Side-chain replacements in a nanobody against a DUF3168 protein

The target was a DUF3168 domain-containing protein from Heliobacteriaceae, possibly a single domain of it: MSITELIAVLKQTAPFTYFANTFPPLAGDCAAVQLTGGGEASLKANISRPALQILIRASDPAVAEKKATDLHQALHGKRNFDVGTTHVIFCAAAQSGPLFLGLDENNRSVYSLNFTLITEEA

The starting nanobody, numbered sequentially along the chain, was: QVQLVESGGGLVQPGGSLRLSCAASGFYIYNYLMNWYRQVPGQGLEWVTSITQMDVPLYADSVKGRFTVSRDNPKSTVSLQMNSLKPEDTGVYYCMARNLFGLSEKHWGQGTQVTVSS

Predicted structure:
Amino acid sequence: MSITELIAVLKQTAPFTYFANTFPPLAGDCAAVQLTGGGEASLKANISRPALQILIRASDPAVAEKKATDLHQALHGKRNFDVGTTHVIFCAAAQSGPLFLGLDENNRSVYSLNFTLITEEA
Amino acid sequence: QVQLVESGGGLVQPGGSLRLSCAASGFYIYNYLMNWYRQVPGQGLEWVTSITQMDVPLYADSVKGRFTVSRDNPKSTVSLQMNSLKPEDTGVYYCMARNLFGLSEKHWGQGTQVTVSS
């Protein structure tokens, strides 16, 4: 699955502004999405265990916390959904809730959501 | 053989600058939250700064505008540029790598001494 296909699913799951891999220099309230480990699967198997990280950044602390909490609740334990041609068997959060990382240089709150996926390619 | 090694500490006058480096071996830092902490005399361990795997720097209020953290994933290094140093910045600075996808796995360095005095 590609990060672009995953962002499409995230937008449907929780409306917000999502960017791949990094925050743009001048973006407002938004999320950055990173997908890693998707290529670590054995050549002999169509099952993969990619790691998904979502950073949520907002200037209003309540907005940051609510968006992080809503997205965590929507994704943790989600089963049997598709991202492009990839079937996601299971999505599990690494923490019991969003992880507050602190404030950036502009005092925007940053939360981390971290998931392990189990995926199967069609 | 996971290891973090800090370097660049030393003695500097108030208002001076130092650049700390943290080199990782035995693992790749690209999936890690990278952190700097300091042990200040007479106080506990204090968080100074973090940088996420997406290059988002985070700072304690006491160092904002004076310190700049950066990472170089291909070289497995993290750097901390410390400008406008004050006597209260004196301490042992530790690098810490935290894997957010595992069971609270943390790797600590052995520390480097920073002393700010006239």

All structures and binding effects described here were computed, and none was measured.

The first step changed Pro57 to Glu in the nanobody's CDR2, and the variant was predicted to bind much worse than the starting design. The proline had only grazed target Asp104, yet the glutamate variant could not be placed reliably on the target. So small a contact hardly explains the loss. Proline may have been holding the loop in shape, or the new carboxylate may have been unwelcome near Asp104.

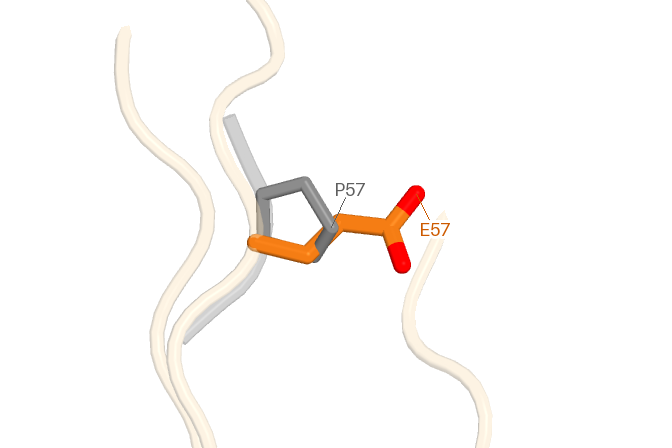
Pro57 to Glu, overlaid on the earlier pose, with the old side chain gray and the new one orange; target residues are blue in the close-ups, but none is near enough to appear here. Dashes in these pictures mark polar contacts in a single prediction; some don't hold up in repeat predictions, and the text doesn't count them.

The second step, Met54 to Lys in CDR2, was predicted to bind far worse than the incumbent, still the starting design. The methionine had nestled against target Ala32, Val33, Gln34, Gln53 and Leu55 on the strands, and Asn21 in a loop. With lysine, no dependable binding mode emerged. Lysine is similarly long and flexible, but its charged tip is probably costly to bury in this uncharged site.

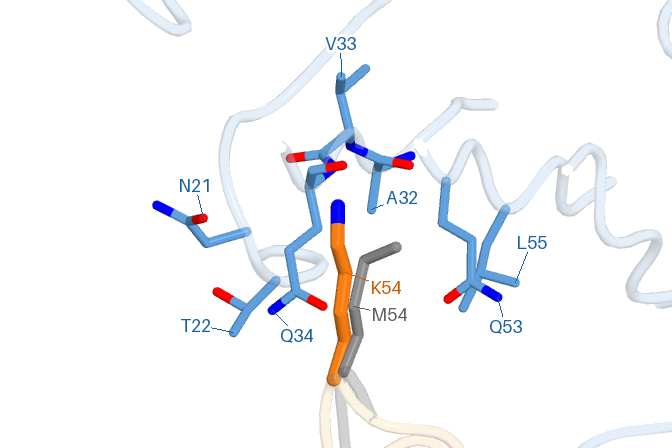
Met54 to Lys, overlaid on the earlier pose, among target Asn21, Thr22, Ala32, Val33, Gln34, Gln53 and Leu55.

Met54 to Thr came next, and predicted binding fell steeply. The model could not settle on a complex. Threonine carries no charge, but it is short and branches close to the backbone, so it presumably could not span the distance from target Asn21 to Leu55 as methionine had.

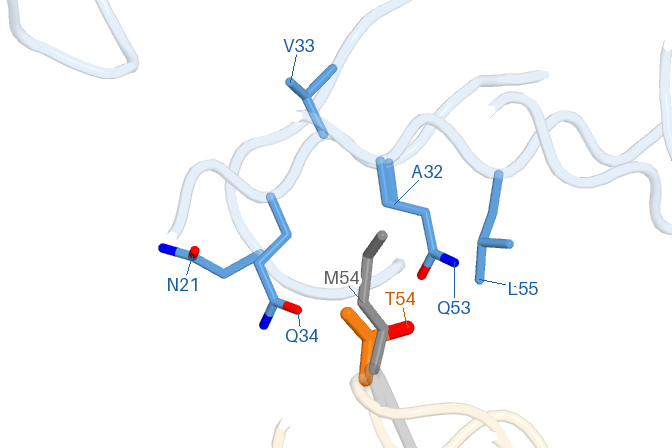
Met54 to Thr, overlaid on the earlier pose, with target Asn21, Ala32, Val33, Gln34, Gln53 and Leu55.

In the fourth step, Leu58 to His in CDR2 gave a nanobody predicted to bind much worse. The leucine had rested on target Leu101, Asp104 and Val110, a largely aliphatic strand surface, and the histidine variant had no trustworthy pose. A flat, polar imidazole is likely a poor substitute for a branched hydrocarbon against leucine and valine.

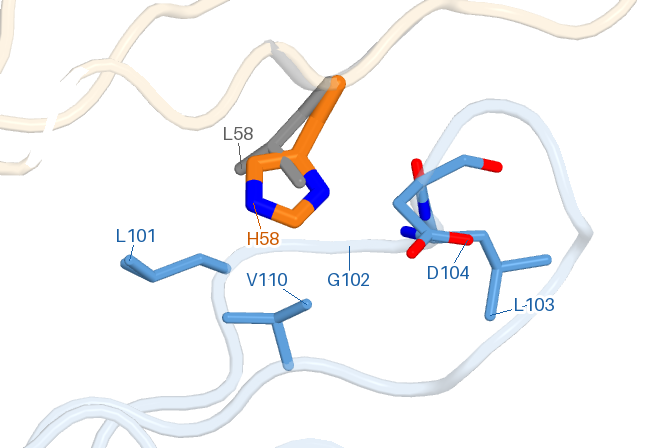
Leu58 to His, overlaid on the earlier pose, beside target Leu101, Gly102, Leu103, Asp104 and Val110.

The fifth step moved to CDR3 with Leu100 to His, which was also predicted to bind far worse. Leu100 had made a backbone hydrogen bond to target Gln95 and lain against Leu99 and Asn114. After the replacement the docking was uncertain. Histidine could in principle offer the same backbone bond, which suggests that the leucine's shape and nonpolar surface were what mattered.

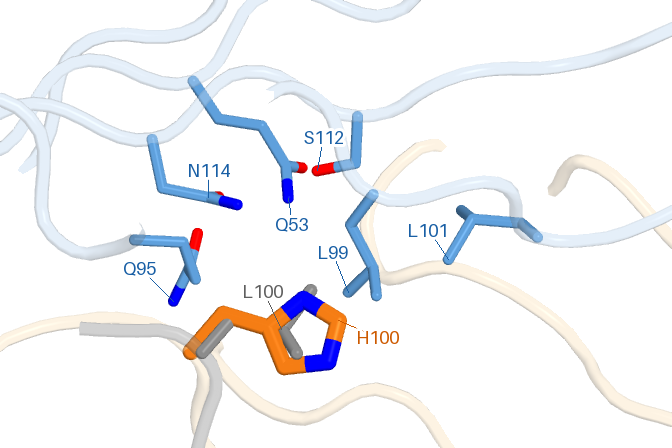
Leu100 to His with target Gln53, Gln95, Leu99, Leu101, Ser112 and Asn114.

Back in CDR2, Val56 to Lys brought a large drop in predicted binding. The valine had sat against target Phe23, in a loop, and Leu55, on a strand. The lysine variant yielded no convincing complex. Both partners are hydrophobic, and neither could readily compensate an ammonium group for the water it would have to shed.

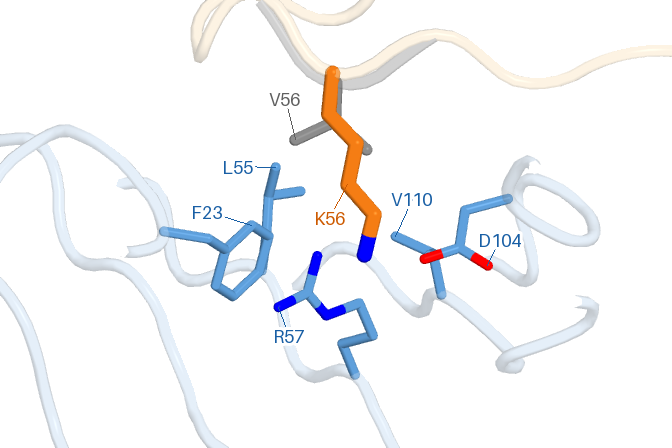
Val56 to Lys, overlaid on the earlier pose, near target Phe23, Leu55, Arg57, Asp104 and Val110.

The seventh step changed Phe101 to Arg in CDR3, and this variant was predicted to bind much worse than the incumbent. The phenyl ring had covered target Ala51, Leu52, Gln53 and Asn114, whereas the arginine variant could not be positioned with any assurance. Although that surface includes polar amides, it offers no acidic partner, and a guanidinium group probably could not be accommodated there.

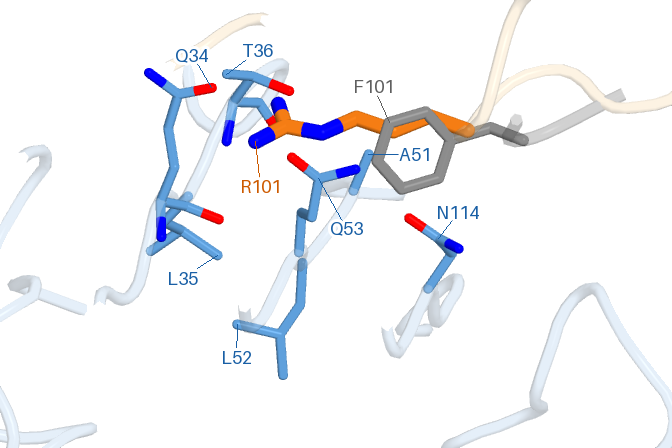
Phe101 to Arg, overlaid on the earlier pose, with target Gln34, Thr36, Ala51, Leu52, Gln53 and Asn114.

With Met54 to Ser, the eighth step, the nanobody was again predicted to bind far worse. No reliable pose remained to compare with methionine's broad contact around target Ala32, Val33 and Leu55. Serine is smaller still than threonine and would presumably leave most of the site empty. Taken with the lysine result, this implied that the position needed both reach and a nonpolar end.

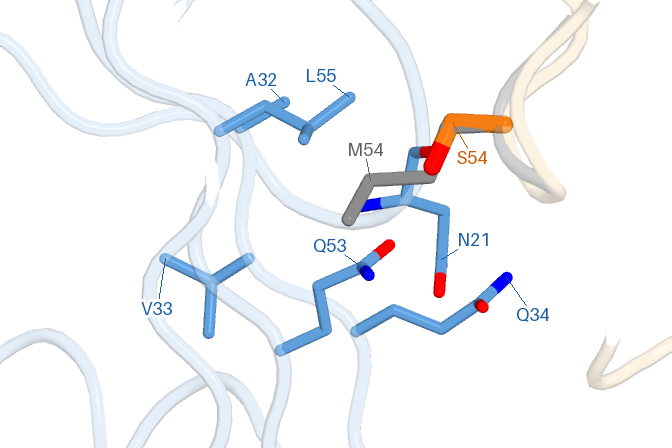
Met54 to Ser, overlaid on the earlier pose, facing target Asn21, Ala32, Val33, Gln34, Gln53 and Leu55.

Next, the nanobody's Gln53 to Tyr, in CDR2, was predicted to bind much worse. This glutamine had touched and hydrogen-bonded to the target's own Gln53, which happens to share its number. With tyrosine, the arrangement of the two proteins was left in doubt. A rigid phenol may have been too bulky next to Met54, and the replacement also removed the amide, so the two effects could not be separated.

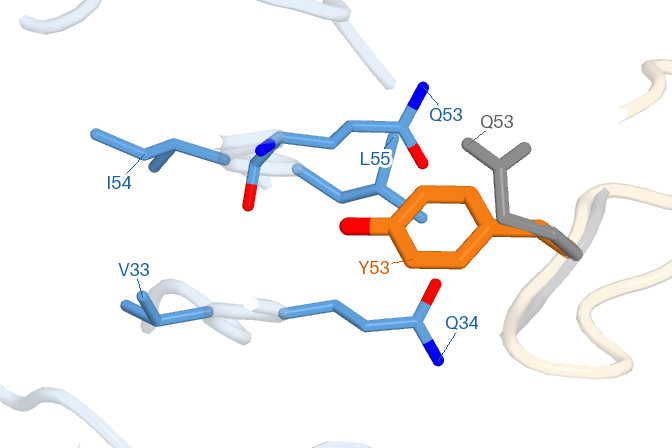
Nanobody Gln53 to Tyr, overlaid on the earlier pose, against target Val33, Gln34, Gln53, Ile54 and Leu55.

The tenth step, Phe101 to Met in CDR3, was predicted to bind better. Methionine kept the ring's contacts with target Ala51 and Asn114, gave up those with Leu52 and Gln53, and reached Phe115. Evidently an aromatic ring was not required. A flexible, uncharged chain may have followed this strand surface more closely than the ring, without the burden of arginine's charge. The Met101 variant became the incumbent.

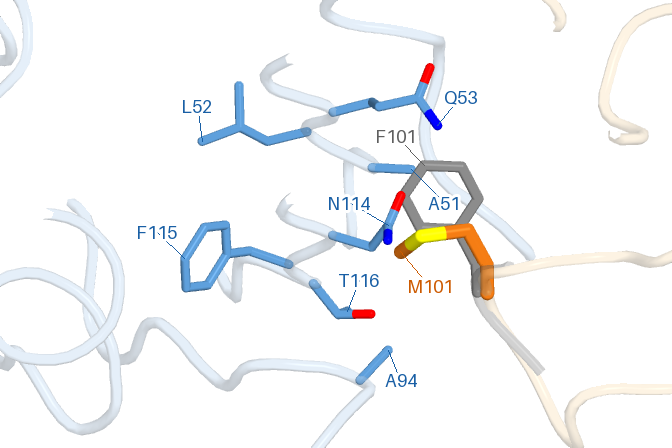
Phe101 to Met with target Ala51, Leu52, Gln53, Ala94, Asn114, Phe115 and Thr116.

On that background, Leu33 to Lys in CDR1 was predicted to bind far worse. Lysine still touched target Leu101, as the leucine had, and the nanobody's Met54 even picked up a contact with target Ile54. The contacts alone therefore did not account for the result. One plausible reading is that a charge beside a target leucine cost more than the surviving contact was worth.

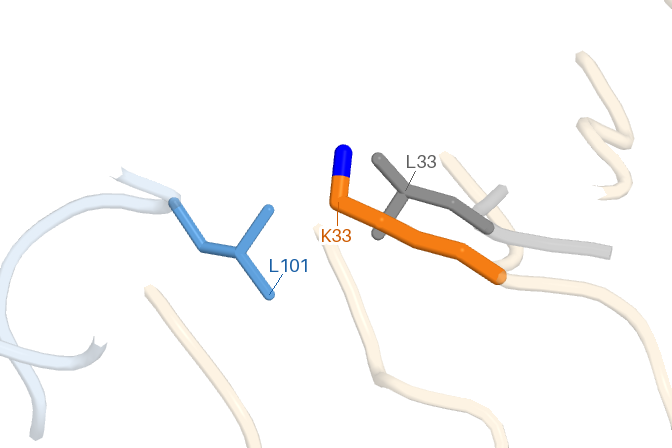
Leu33 to Lys beside target Leu101.

In the twelfth step, Met54 to Tyr left the nanobody predicted to bind much worse than the incumbent. Methionine's fit between target Asn21 and the strands bearing Val33 and Leu55 gave way to an unreliable pose. Tyrosine has ample reach, but it is wide, stiff and tipped with a hydroxyl. Since charged, short and aromatic side chains had all fared badly, the site seemed to call for something slender, pliable and nonpolar.

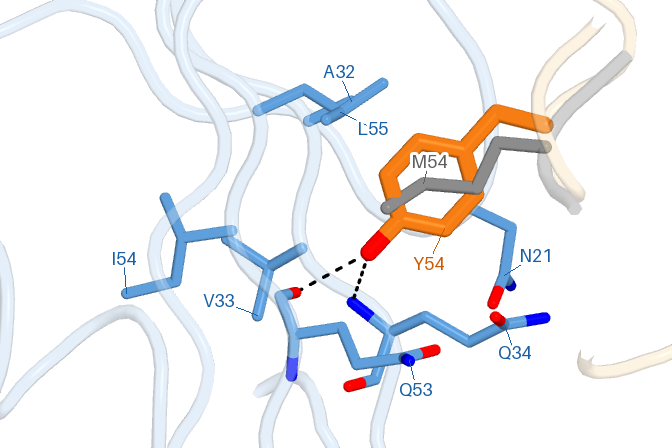
Met54 to Tyr, overlaid on the earlier pose, among target Asn21, Ala32, Val33, Gln34, Gln53, Ile54 and Leu55.

A large loss in predicted binding followed Leu58 to Ser. In the incumbent, this leucine lay against target Leu103 as well as Leu101, Asp104 and Val110, while the serine variant had no well-defined position. Serine would cover little of that hydrophobic patch and, like histidine, would present a polar group to it.

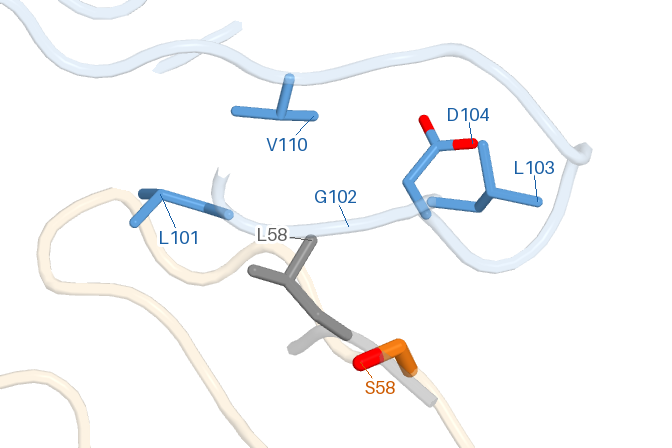
Leu58 to Ser with target Leu101, Gly102, Leu103, Asp104 and Val110.

The fourteenth step changed Tyr59 to Phe in CDR2, and the variant was predicted to bind better. The main-chain hydrogen bond between this residue and the backbone of target Leu103 survived, and the phenylalanine also packed against Glu105 in the adjoining target loop. Removing the hydroxyl may have let the ring settle there more comfortably. Tyrosine had touched Glu105 in the starting design, however, so that contact was at best a partial explanation. Phe59 joined Met101 in the incumbent.

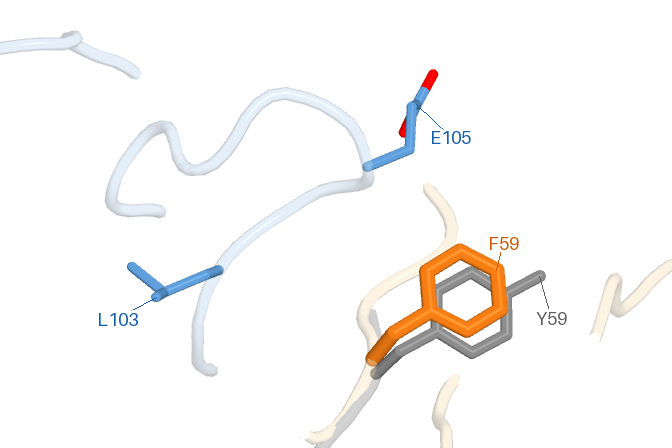
Tyr59 to Phe next to target Leu103 and Glu105.

Leu58 to Tyr, in the fifteenth step, was predicted to bind far worse. Leucine's packing on target Leu101, Leu103, Asp104 and Val110 was exchanged for a complex the model could not define with confidence. Greater size thus did not make up for the leucine. Histidine, serine and tyrosine all differ from it in shape and all add polarity, so the patch probably preferred a medium-sized aliphatic side chain.

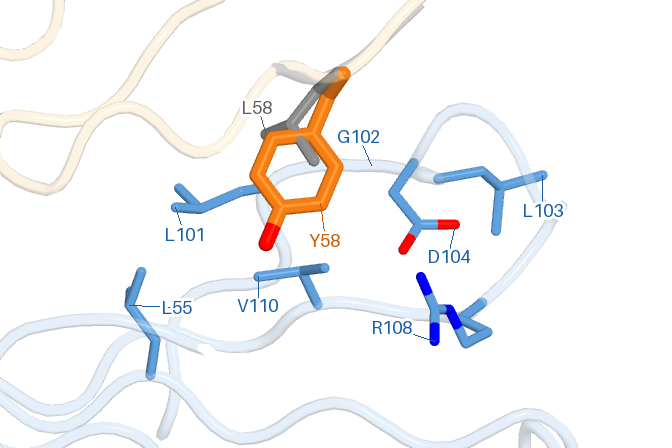
Leu58 to Tyr, overlaid on the earlier pose, with target Leu55, Leu101, Leu103, Asp104, Arg108 and Val110.

The sixteenth step, Val56 to Ile in CDR2, was predicted to bind better than the incumbent and was kept. Isoleucine met the same target residues, Phe23 and Leu55, and its extra carbon probably filled this hydrophobic spot more fully, where lysine had brought a charge. The surroundings shifted too: the nanobody's Met54 gained a backbone hydrogen bond to target Thr22 and a contact with Ile54, and Met101 reached target Thr116. The hydrogen bond between the two Gln53 residues disappeared, so it was apparently dispensable.

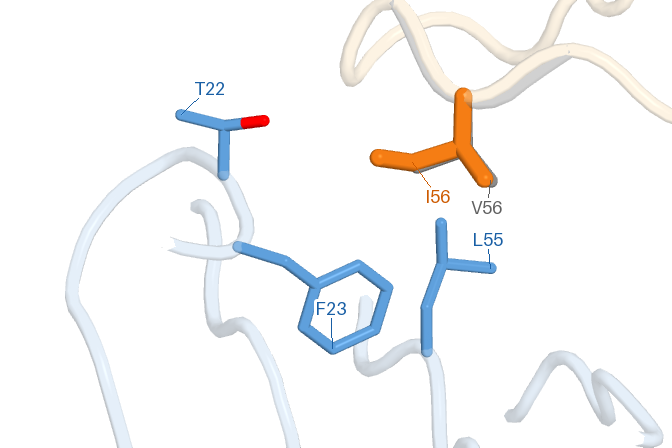
Val56 to Ile with target Thr22, Phe23 and Leu55.

This variant was the best design of the run, carrying Phe101 to Met, Tyr59 to Phe and Val56 to Ile. It was predicted to bind far better than the starting nanobody, with a confidently modelled interface.

Its sequence was: QVQLVESGGGLVQPGGSLRLSCAASGFYIYNYLMNWYRQVPGQGLEWVTSITQMDIPLFADSVKGRFTVSRDNPKSTVSLQMNSLKPEDTGVYYCMARNLMGLSEKHWGQGTQVTVSS

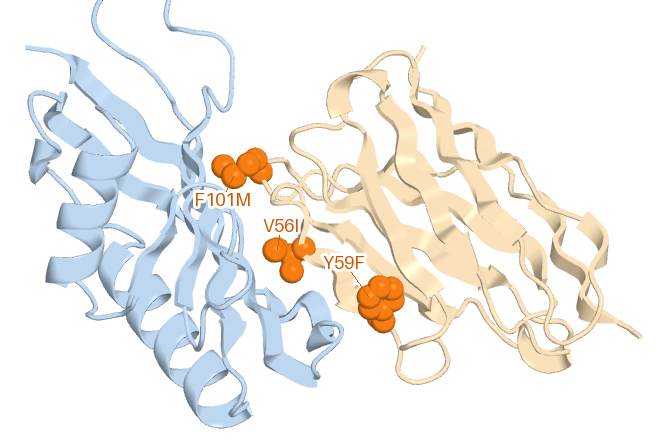
The whole final complex, with the target pale blue, the nanobody pale orange and the side chains that differ from the start as orange spheres.

For this target, the predictions favored closely fitted, nonpolar side chains laid across its strands, chiefly from CDR2 and CDR3. In CDR2, they favored a slender methionine at 54, reaching from target Asn21 to Val33 and Leu55; isoleucine at 56 against Phe23 and Leu55; leucine at 58 on Leu101, Leu103 and Val110; and phenylalanine at 59 beside Glu105, with its backbone bonded to Leu103. In CDR3, they favored leucine at 100 against target Leu99 and methionine at 101 along Ala51 and Asn114 to Thr116. The nanobody's Leu33, Gln53 and Pro57 were best kept, though each was tested against only one alternative. The final model also had a backbone hydrogen bond from Leu100 to target Gln95 and a hydrogen bond from framework Lys64, never varied, to target Asn107.

The predictions disfavored new charges at nanobody positions 33, 54, 56, 57 and 101, small polar residues at 54 and 58, and polar rings at 53, 54, 58 and 100. What they rewarded were modest adjustments of shape that kept or increased the nonpolar character of a side chain already at the interface.